Scientist: We have a nanobody designed against an ASCH domain-containing protein from Streptomyces.

The target sequence is: MWPRVNGMRALELGTIGEMRERLNALVLAGRKTATTGLLAEYVEETEGLEFEGERLALLGNDGDCVATIEITGVELTSFGGVTWEHATAEGEGDRSLDEWRTGHRRFWEDIGTPVDEDTPLVCLRFRLSSPCAGT

The starting design is: QVQLVESGGGLVQAGGSLRLSCAASGFTSSNSNSAWFRRAPGKEREFVAYISPSGSRTEYTDSVKGRFTISRDHAKNTVSLQMNSLRPEDTAVYYCAKWSSRPREPKTYWGQGTRVTVSA

The predicted pose of the binder on its target:
């Protein structure tokens, strides 16, 4: 079961360290409005898929909430089926869909969850909502 | 127009079996990924099982591994979920979901669901 912060499910971008800081900064700047997860990650989450209007706590490296986001779309896809529109919404500076795929394939290989063209993904769309309490 | 229709739900005693079926129209099975999700009262759609377009890859949530089997029949354009050794905690509305491997725009298609009730 995924972490909860302030009664919200957590959103943990990238790996702890510089990657998480960079991805979080993109969200805070309004440049990142999408993220992509593996469907396999949901085998441990009994509350199910995110839903439109659900608020999530964006976590920093210390596990604290750095922002609240609101889900605006949830779609299932395959790794080979990710669209340029989704990749662009991720705001990570990829110059092409091939560049997005190369980077994400490497990321998932590096964390021990390698993917192929058929690997099922959860594509989330979101917007920055409000600061977390006490910020 | 894509339409998914689930069937095979019902009331069963714990330890029993049910077979769910998902029939699709307007969606070619050769390009479809398929999954089963379930919604217990007060919850959102929980992942249950996934099968790839070719049928060569399957995934299951941990609580159903060894008890549930997802399968597909390309000729009938159906996906099935064989549910054995049912438990009361499997009680939910079961939904099939389908999406294309190569979409122009990502879109998940959902059925209306079939109810499964497992009595103690």
């Amino acid at each position: 079961m995924w972490p909860r912060v302030n009664g919200m499910r957590a959103l943990e971008l990238g790996t702890i360290g510089e990657m998480r800081e960079r991805l979080n900064a993109l969200v805070l700047a309004g440049r990142k409005t999408a993220t992509t997860g593996l469907l396999a990650e949901y085998v441990e989450e009994t509350e199910g898929l995110e839903f439109e209007g659900e608020r999530l706590a964006l976590l920093g490296n210390d596990g604290d909430c750095v922002a609240t986001i609101e889900i605006t779309g949830v779609e299932l896809t395959s790794f080979g089926g990710v669209t340029w529109e989704h990749a662009t919404a991720e705001g990570e500076g990829d110059r092409s869909l091939d560049e997005w795929r190369t980077g994400h394939r490497r990321f998932w290989e590096d964390i021990g969850t390698p993917v192929d063209e058929d690997t099922p993904l959860v594509c989330l769309r979101f917007r920055l909502s409000s600061p977390c309490a006490g910020t | 127009q894509v339409q998914l229709v689930e069937s095979g739900g019902g009331l069963v005693q714990a330890g029993g079996s049910l077979r769910l079926s998902c029939a699709a129209s307007g969606f070619t099975s050769s390009n479809s990924n398929s999954a089963w999700f379930r919604r217990a009262p007060g919850k959102e759609r929980e992942f249950v099982a996934y099968i790839s377009p070719s049928g060569s890859r399957t995934e299951y949530t941990d609580s159903v591994k060894g008890r549930f089997t997802i399968s597909r029949d390309h000729a009938k354009n159906t996906v099935s979920l064989q549910m054995n050794s049912l438990r009361p905690e499997d009680t939910a509305v079961y939904y099939c979901a389908k999406w294309s491997s190569r979409p122009r725009e990502p879109k998940t298609y959902w059925g209306q669901g079939t109810r499964v009730t497992v009595s103690a």

How does it sit on the target?

Colleague: The structures, and every verdict on whether a change helps or hurts binding, are computed rather than measured. Numbering runs sequentially along each chain, with no antibody scheme. The binder's framework residues F37, F47 and W110 cover a hydrophobic patch formed by target L39, V43, L49 and L76. CDR2 faces the acidic target loop bearing D116 and D118, while CDR3 follows the target strand from E75 to S78 and the residues just beyond.

Scientist: The first round is Y50R, in CDR2. What happens?

Colleague: Y50 rests against target L39 and P120 and hydrogen-bonds to the backbone of target D118. The variant ranks lower than the start. It has no reliable modelled placement, but a flexible, charged arginine probably suits those nonpolar neighbours less well than a ring.

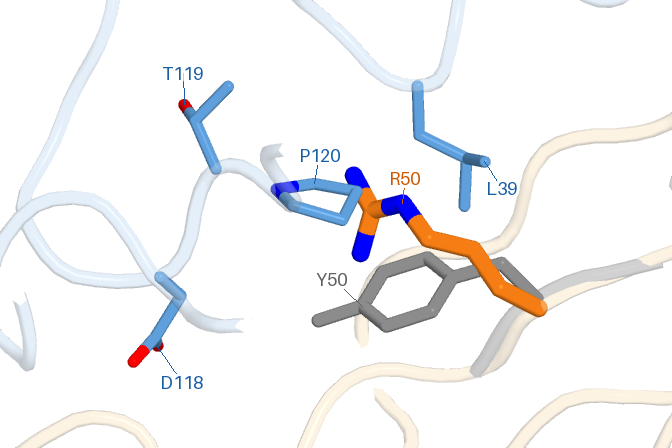
Y50R overlaid on the earlier pose near target L39, D118, T119 and P120, with the old side chain gray, the new one orange and target residues blue. These views use one predicted model apiece and draw its polar contacts as dashes; the discussion ignores those that don't recur across predictions.

Scientist: What about P103N, in CDR3?

Colleague: P103 lies against target G81. The substitution is predicted to diminish binding greatly, and the new contacts are uncertain. Proline may both stiffen the loop and fit closely over the glycine in a way asparagine cannot.

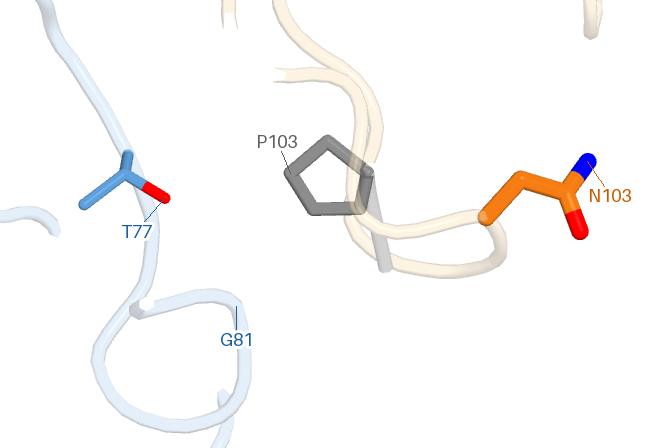
P103N superimposed on the earlier pose, beside target T77 and G81.

Scientist: And Y50G?

Colleague: This removes the side chain that meets target L39, P120 and the D118 backbone. It is a far poorer predicted binder than the start. No clear arrangement emerges, though glycine would presumably leave a gap and loosen the binder's backbone.

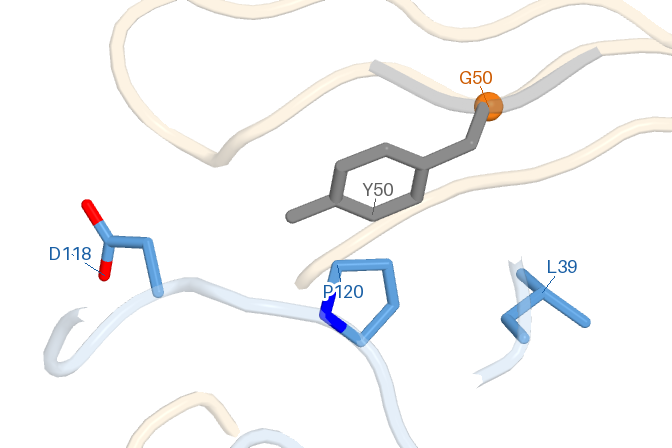
Y50G placed on the earlier pose, with target L39, D118 and P120.

Scientist: How does N33R, in CDR1, fare?

Colleague: N33 only grazes target S78 and D118. Arginine underperforms badly in silico, so the start remains the best design so far. The model cannot settle on a placement; perhaps the side chain is too long for this space, despite the acid nearby.

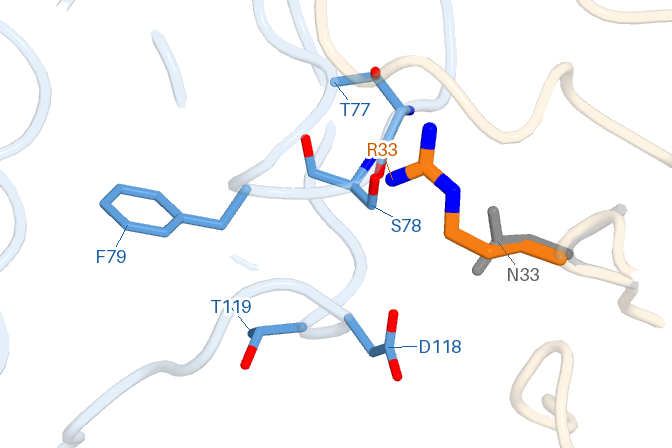
N33R overlaid on the earlier pose, among target T77, S78, F79, D118 and T119.

Scientist: And N33H at the same position?

Colleague: It replaces the same glancing contact with target S78 and D118. It ranks higher and becomes the best design so far. H33 packs against both residues, suggesting that a compact ring fills the space better than asparagine or arginine. The gain comes even though binder S101 loses its hydrogen bonds to target S78 and G81, and binder R102 its salt bridge to target E117.

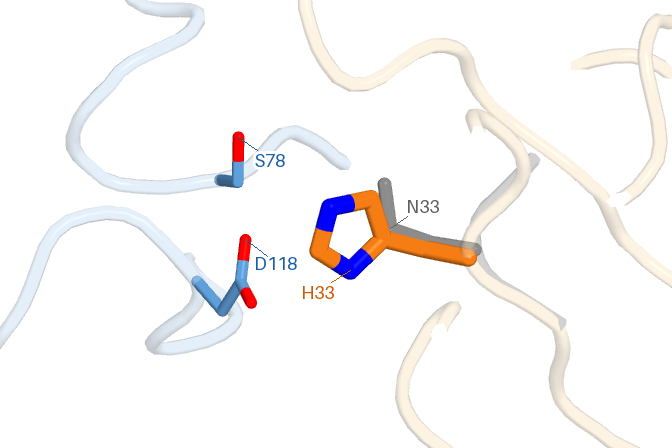
N33H beside target S78 and D118.

Scientist: With H33 carried forward, what does R57D do?

Colleague: R57, in CDR2, forms a salt bridge with target D116. The variant ranks far lower, with no dependable pose. Reversing the charge probably turns attraction to this acidic loop into repulsion.

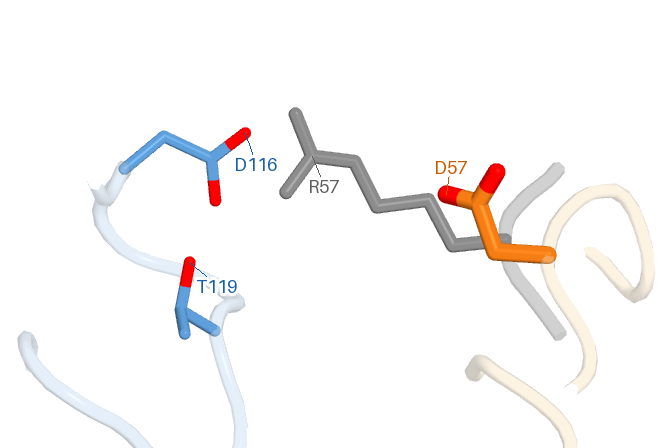
R57D with target D116 and T119.

Scientist: What about A97Y, at the base of CDR3?

Colleague: A97 just brushes target L76. Tyrosine is predicted to diminish binding sharply. Its contacts are unresolved, but there may be no room for a large ring where the binder already crowds around that leucine.

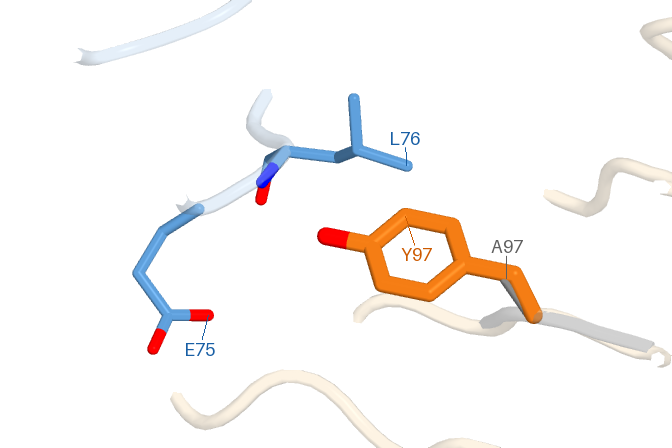
A97Y superimposed on the earlier pose, near target E75 and L76.

Scientist: This round returns to CDR2 with Y50I. How does it compare?

Colleague: Y50 still touches target L39 and P120 and bonds to the D118 backbone. Isoleucine makes a much poorer predicted binder, whose position is uncertain. Hydrophobicity alone seems insufficient, since isoleucine has neither tyrosine's flat ring nor its hydroxyl.

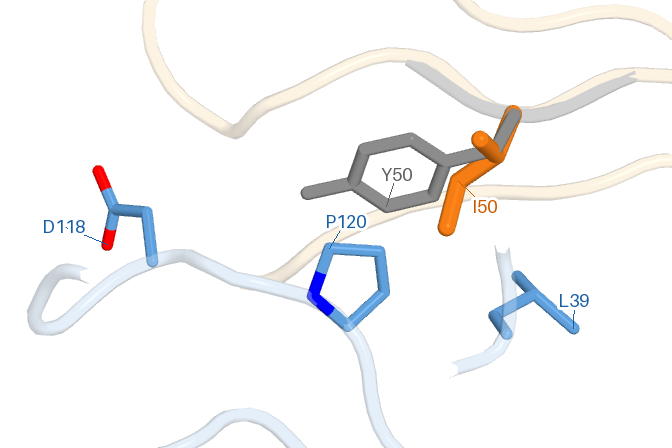
Y50I placed on the earlier pose, with target L39, D118 and P120.

Scientist: And T108Y, in CDR3?

Colleague: T108 hydrogen-bonds to target E75 through both backbone and side chain. It also bonds to the backbone of target L76 and nestles against that residue. The variant underperforms heavily in silico and yields no trustworthy structure. Threonine holds its hydroxyl close to the main chain, so tyrosine probably overshoots these partners.

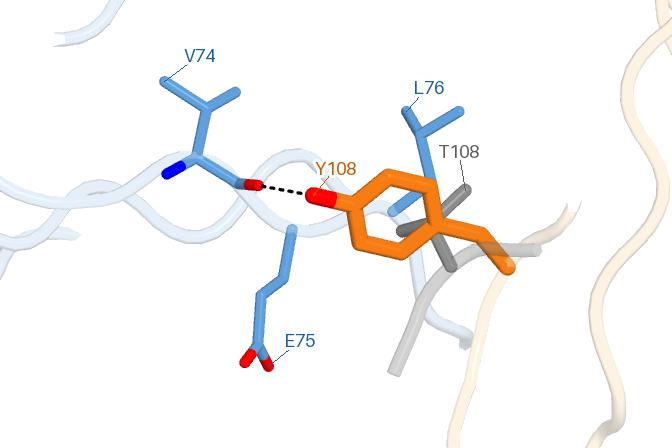
T108Y alongside target V74, E75 and L76.

Scientist: What does Y50R do now that the binder carries H33?

Colleague: The tyrosine's partners are again target L39, P120 and the D118 backbone. The variant ranks far below the best design so far, without a convincing pose. Taken with glycine and isoleucine, this suggests that the site favors tyrosine's combination of ring packing and hydrogen bonding.

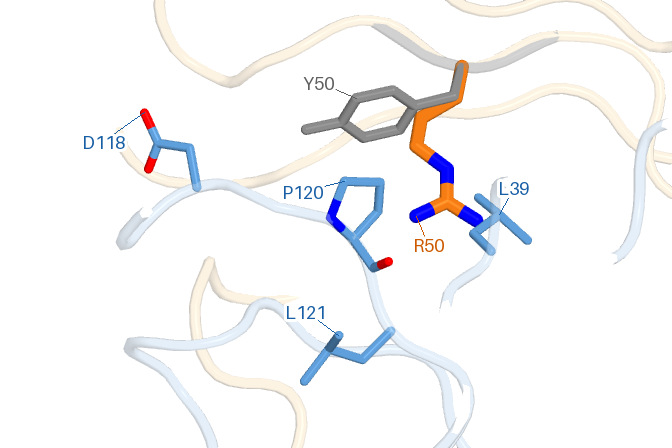
Y50R overlaid on the earlier pose, near target L39, D118, P120 and L121.

Scientist: How about S52N, also in CDR2?

Colleague: S52 has no consistent contact with the target. The substitution is predicted to boost binding and is kept alongside H33. N52 hydrogen-bonds to target D118 and packs against it, while binder Y50 loses its contact with target L39. The longer amide probably reaches an aspartate that serine could not.

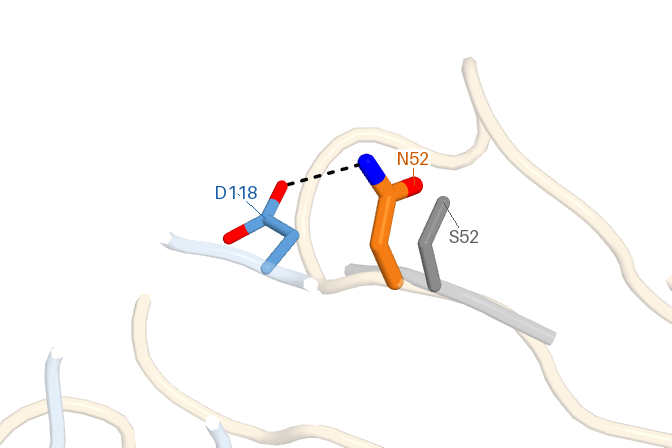
S52N next to target D118.

Scientist: What happens with S101E, in CDR3?

Colleague: In the current design, S101 only skims target S78, G80 and G81. The variant ranks about the same and is not carried forward. E101 sits near the like charge of target D118, and binder R57 stops packing against target T119. Both look unfavorable, so the contacts do not explain the tie.

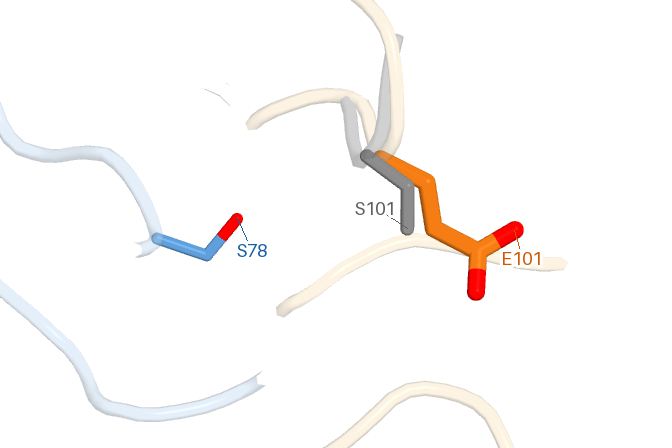
S101E with target S78.

Scientist: And S101F?

Colleague: It replaces that same serine, in light contact with target S78, G80 and G81. This is a far poorer predicted binder. F101 leans on target E117, but binder N52 no longer packs against target D118, nor binder R57 against target T119. Glutamate shed the latter contact without apparent cost, so disturbance around N52 by the rigid ring is the likelier cause.

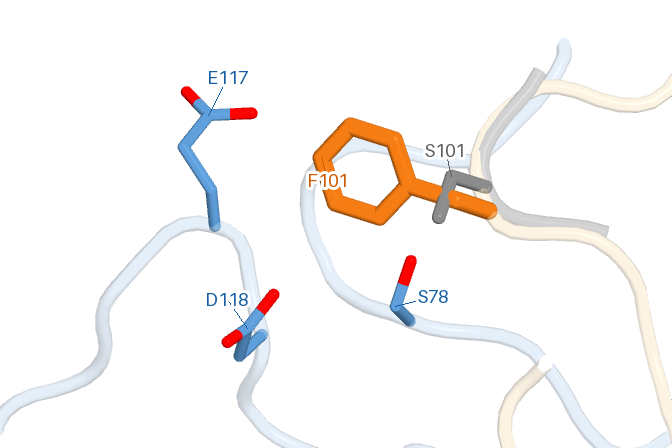
S101F among target S78, E117 and D118.

Scientist: Further along CDR3, what does P106H do?

Colleague: P106 rests on target T83. The variant outperforms in silico and becomes the best design so far, retaining H33 and N52. H106 packs against target E75, T77, V82, T83, H86 and C123, and hydrogen-bonds to the T83 backbone. Its polar ring appears to fill a recess of mixed polarity that proline met only at the edge.

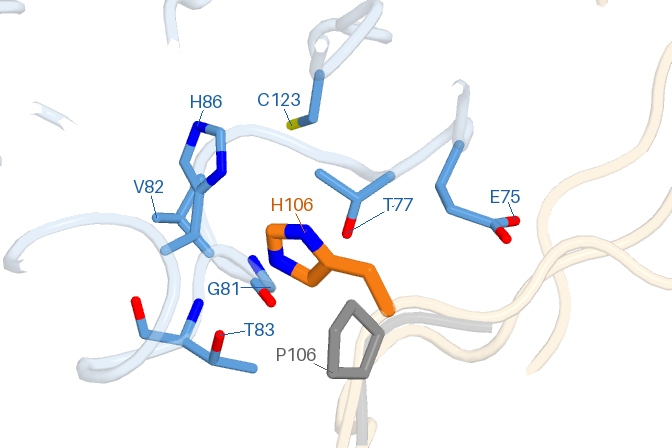
P106H with target E75, T77, G81, V82, T83, H86 and C123.

Scientist: Back in CDR1, how does H33A fare?

Colleague: H33 sits against target S78 and D118. Alanine is predicted to diminish binding greatly, and the complex cannot be placed with confidence. A methyl group is probably too small to keep that packing, which fits a site preferring something larger than asparagine but more compact than arginine.

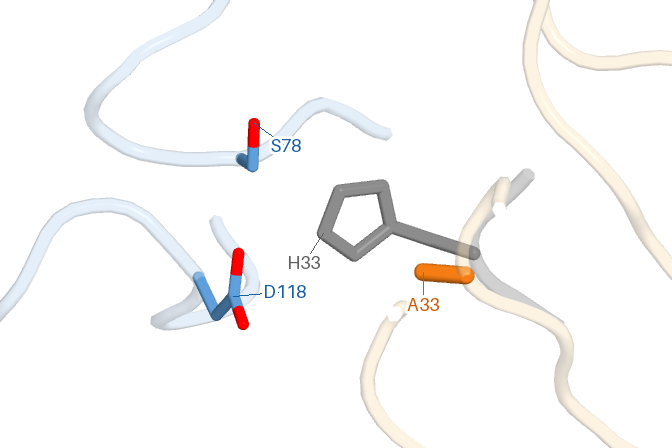
H33A superimposed on the earlier pose, beside target S78 and D118.

Scientist: And H106A?

Colleague: H106 occupies the recess lined by target E75, T77, V82, T83, H86 and C123. The variant ranks lower. A106 keeps only the contact with target E75, which supports the idea that the gain came from histidine's own contacts more than from removing proline.

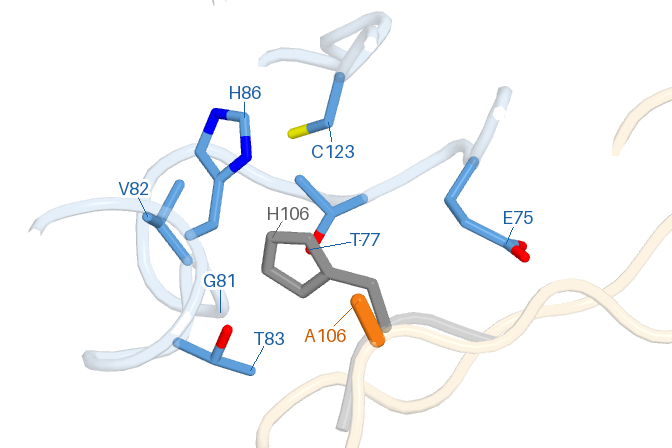
H106A with target E75, T77, G81, V82, T83, H86 and C123.

Scientist: What about R57N, in CDR2?

Colleague: R57 still pairs with target D116. Asparagine underperforms by a wide margin in silico and gives no reliable pose. Since a neutral residue does poorly as well as an acidic one, arginine's positive charge and reach probably matter in themselves.

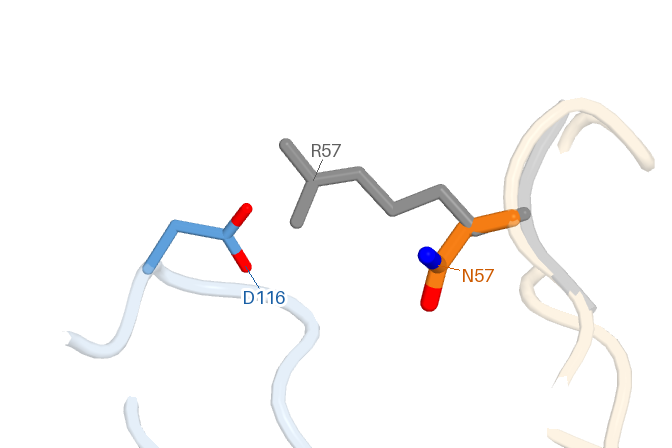
R57N placed on the earlier pose, near target D116.

Scientist: Which design is best overall?

Colleague: The one carrying N33H, S52N and P106H, which is a far better predicted binder than the start and has a confidently modelled interface.

Its sequence is: QVQLVESGGGLVQAGGSLRLSCAASGFTSSNSHSAWFRRAPGKEREFVAYINPSGSRTEYTDSVKGRFTISRDHAKNTVSLQMNSLRPEDTAVYYCAKWSSRPREHKTYWGQGTRVTVSA

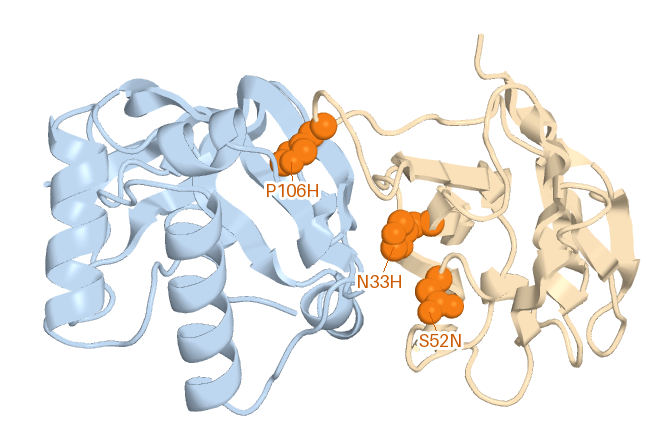
The final complex, with the target pale blue, the binder pale orange and side chains that differ from the start as orange spheres.

Scientist: So what does this target want from a binder?

Colleague: The predictions favor a hydrophobic base with closely fitted polar contacts around it. Binder F37, F47, W99 and W110 cover target L39, V43, L49 and L76, although no substitution tests them. At the acidic loop, the favored binder residues are tyrosine at 50 for target P120 and the D118 backbone, an amide at 52 to bond with target D118, and arginine at 57 to pair with target D116. A histidine at binder 33 suits the space by target S78 and D118. In CDR3, the predictions favor proline at 103 over target G81, histidine at 106 in the recess around target T83, and threonine at 108 along target E75 and L76.

They disfavor large aromatic rings at binder positions 97, 101 and 108, arginine at 33, trimming either histidine to alanine, and giving up the tyrosine at 50, the proline at 103 or the positive charge at 57.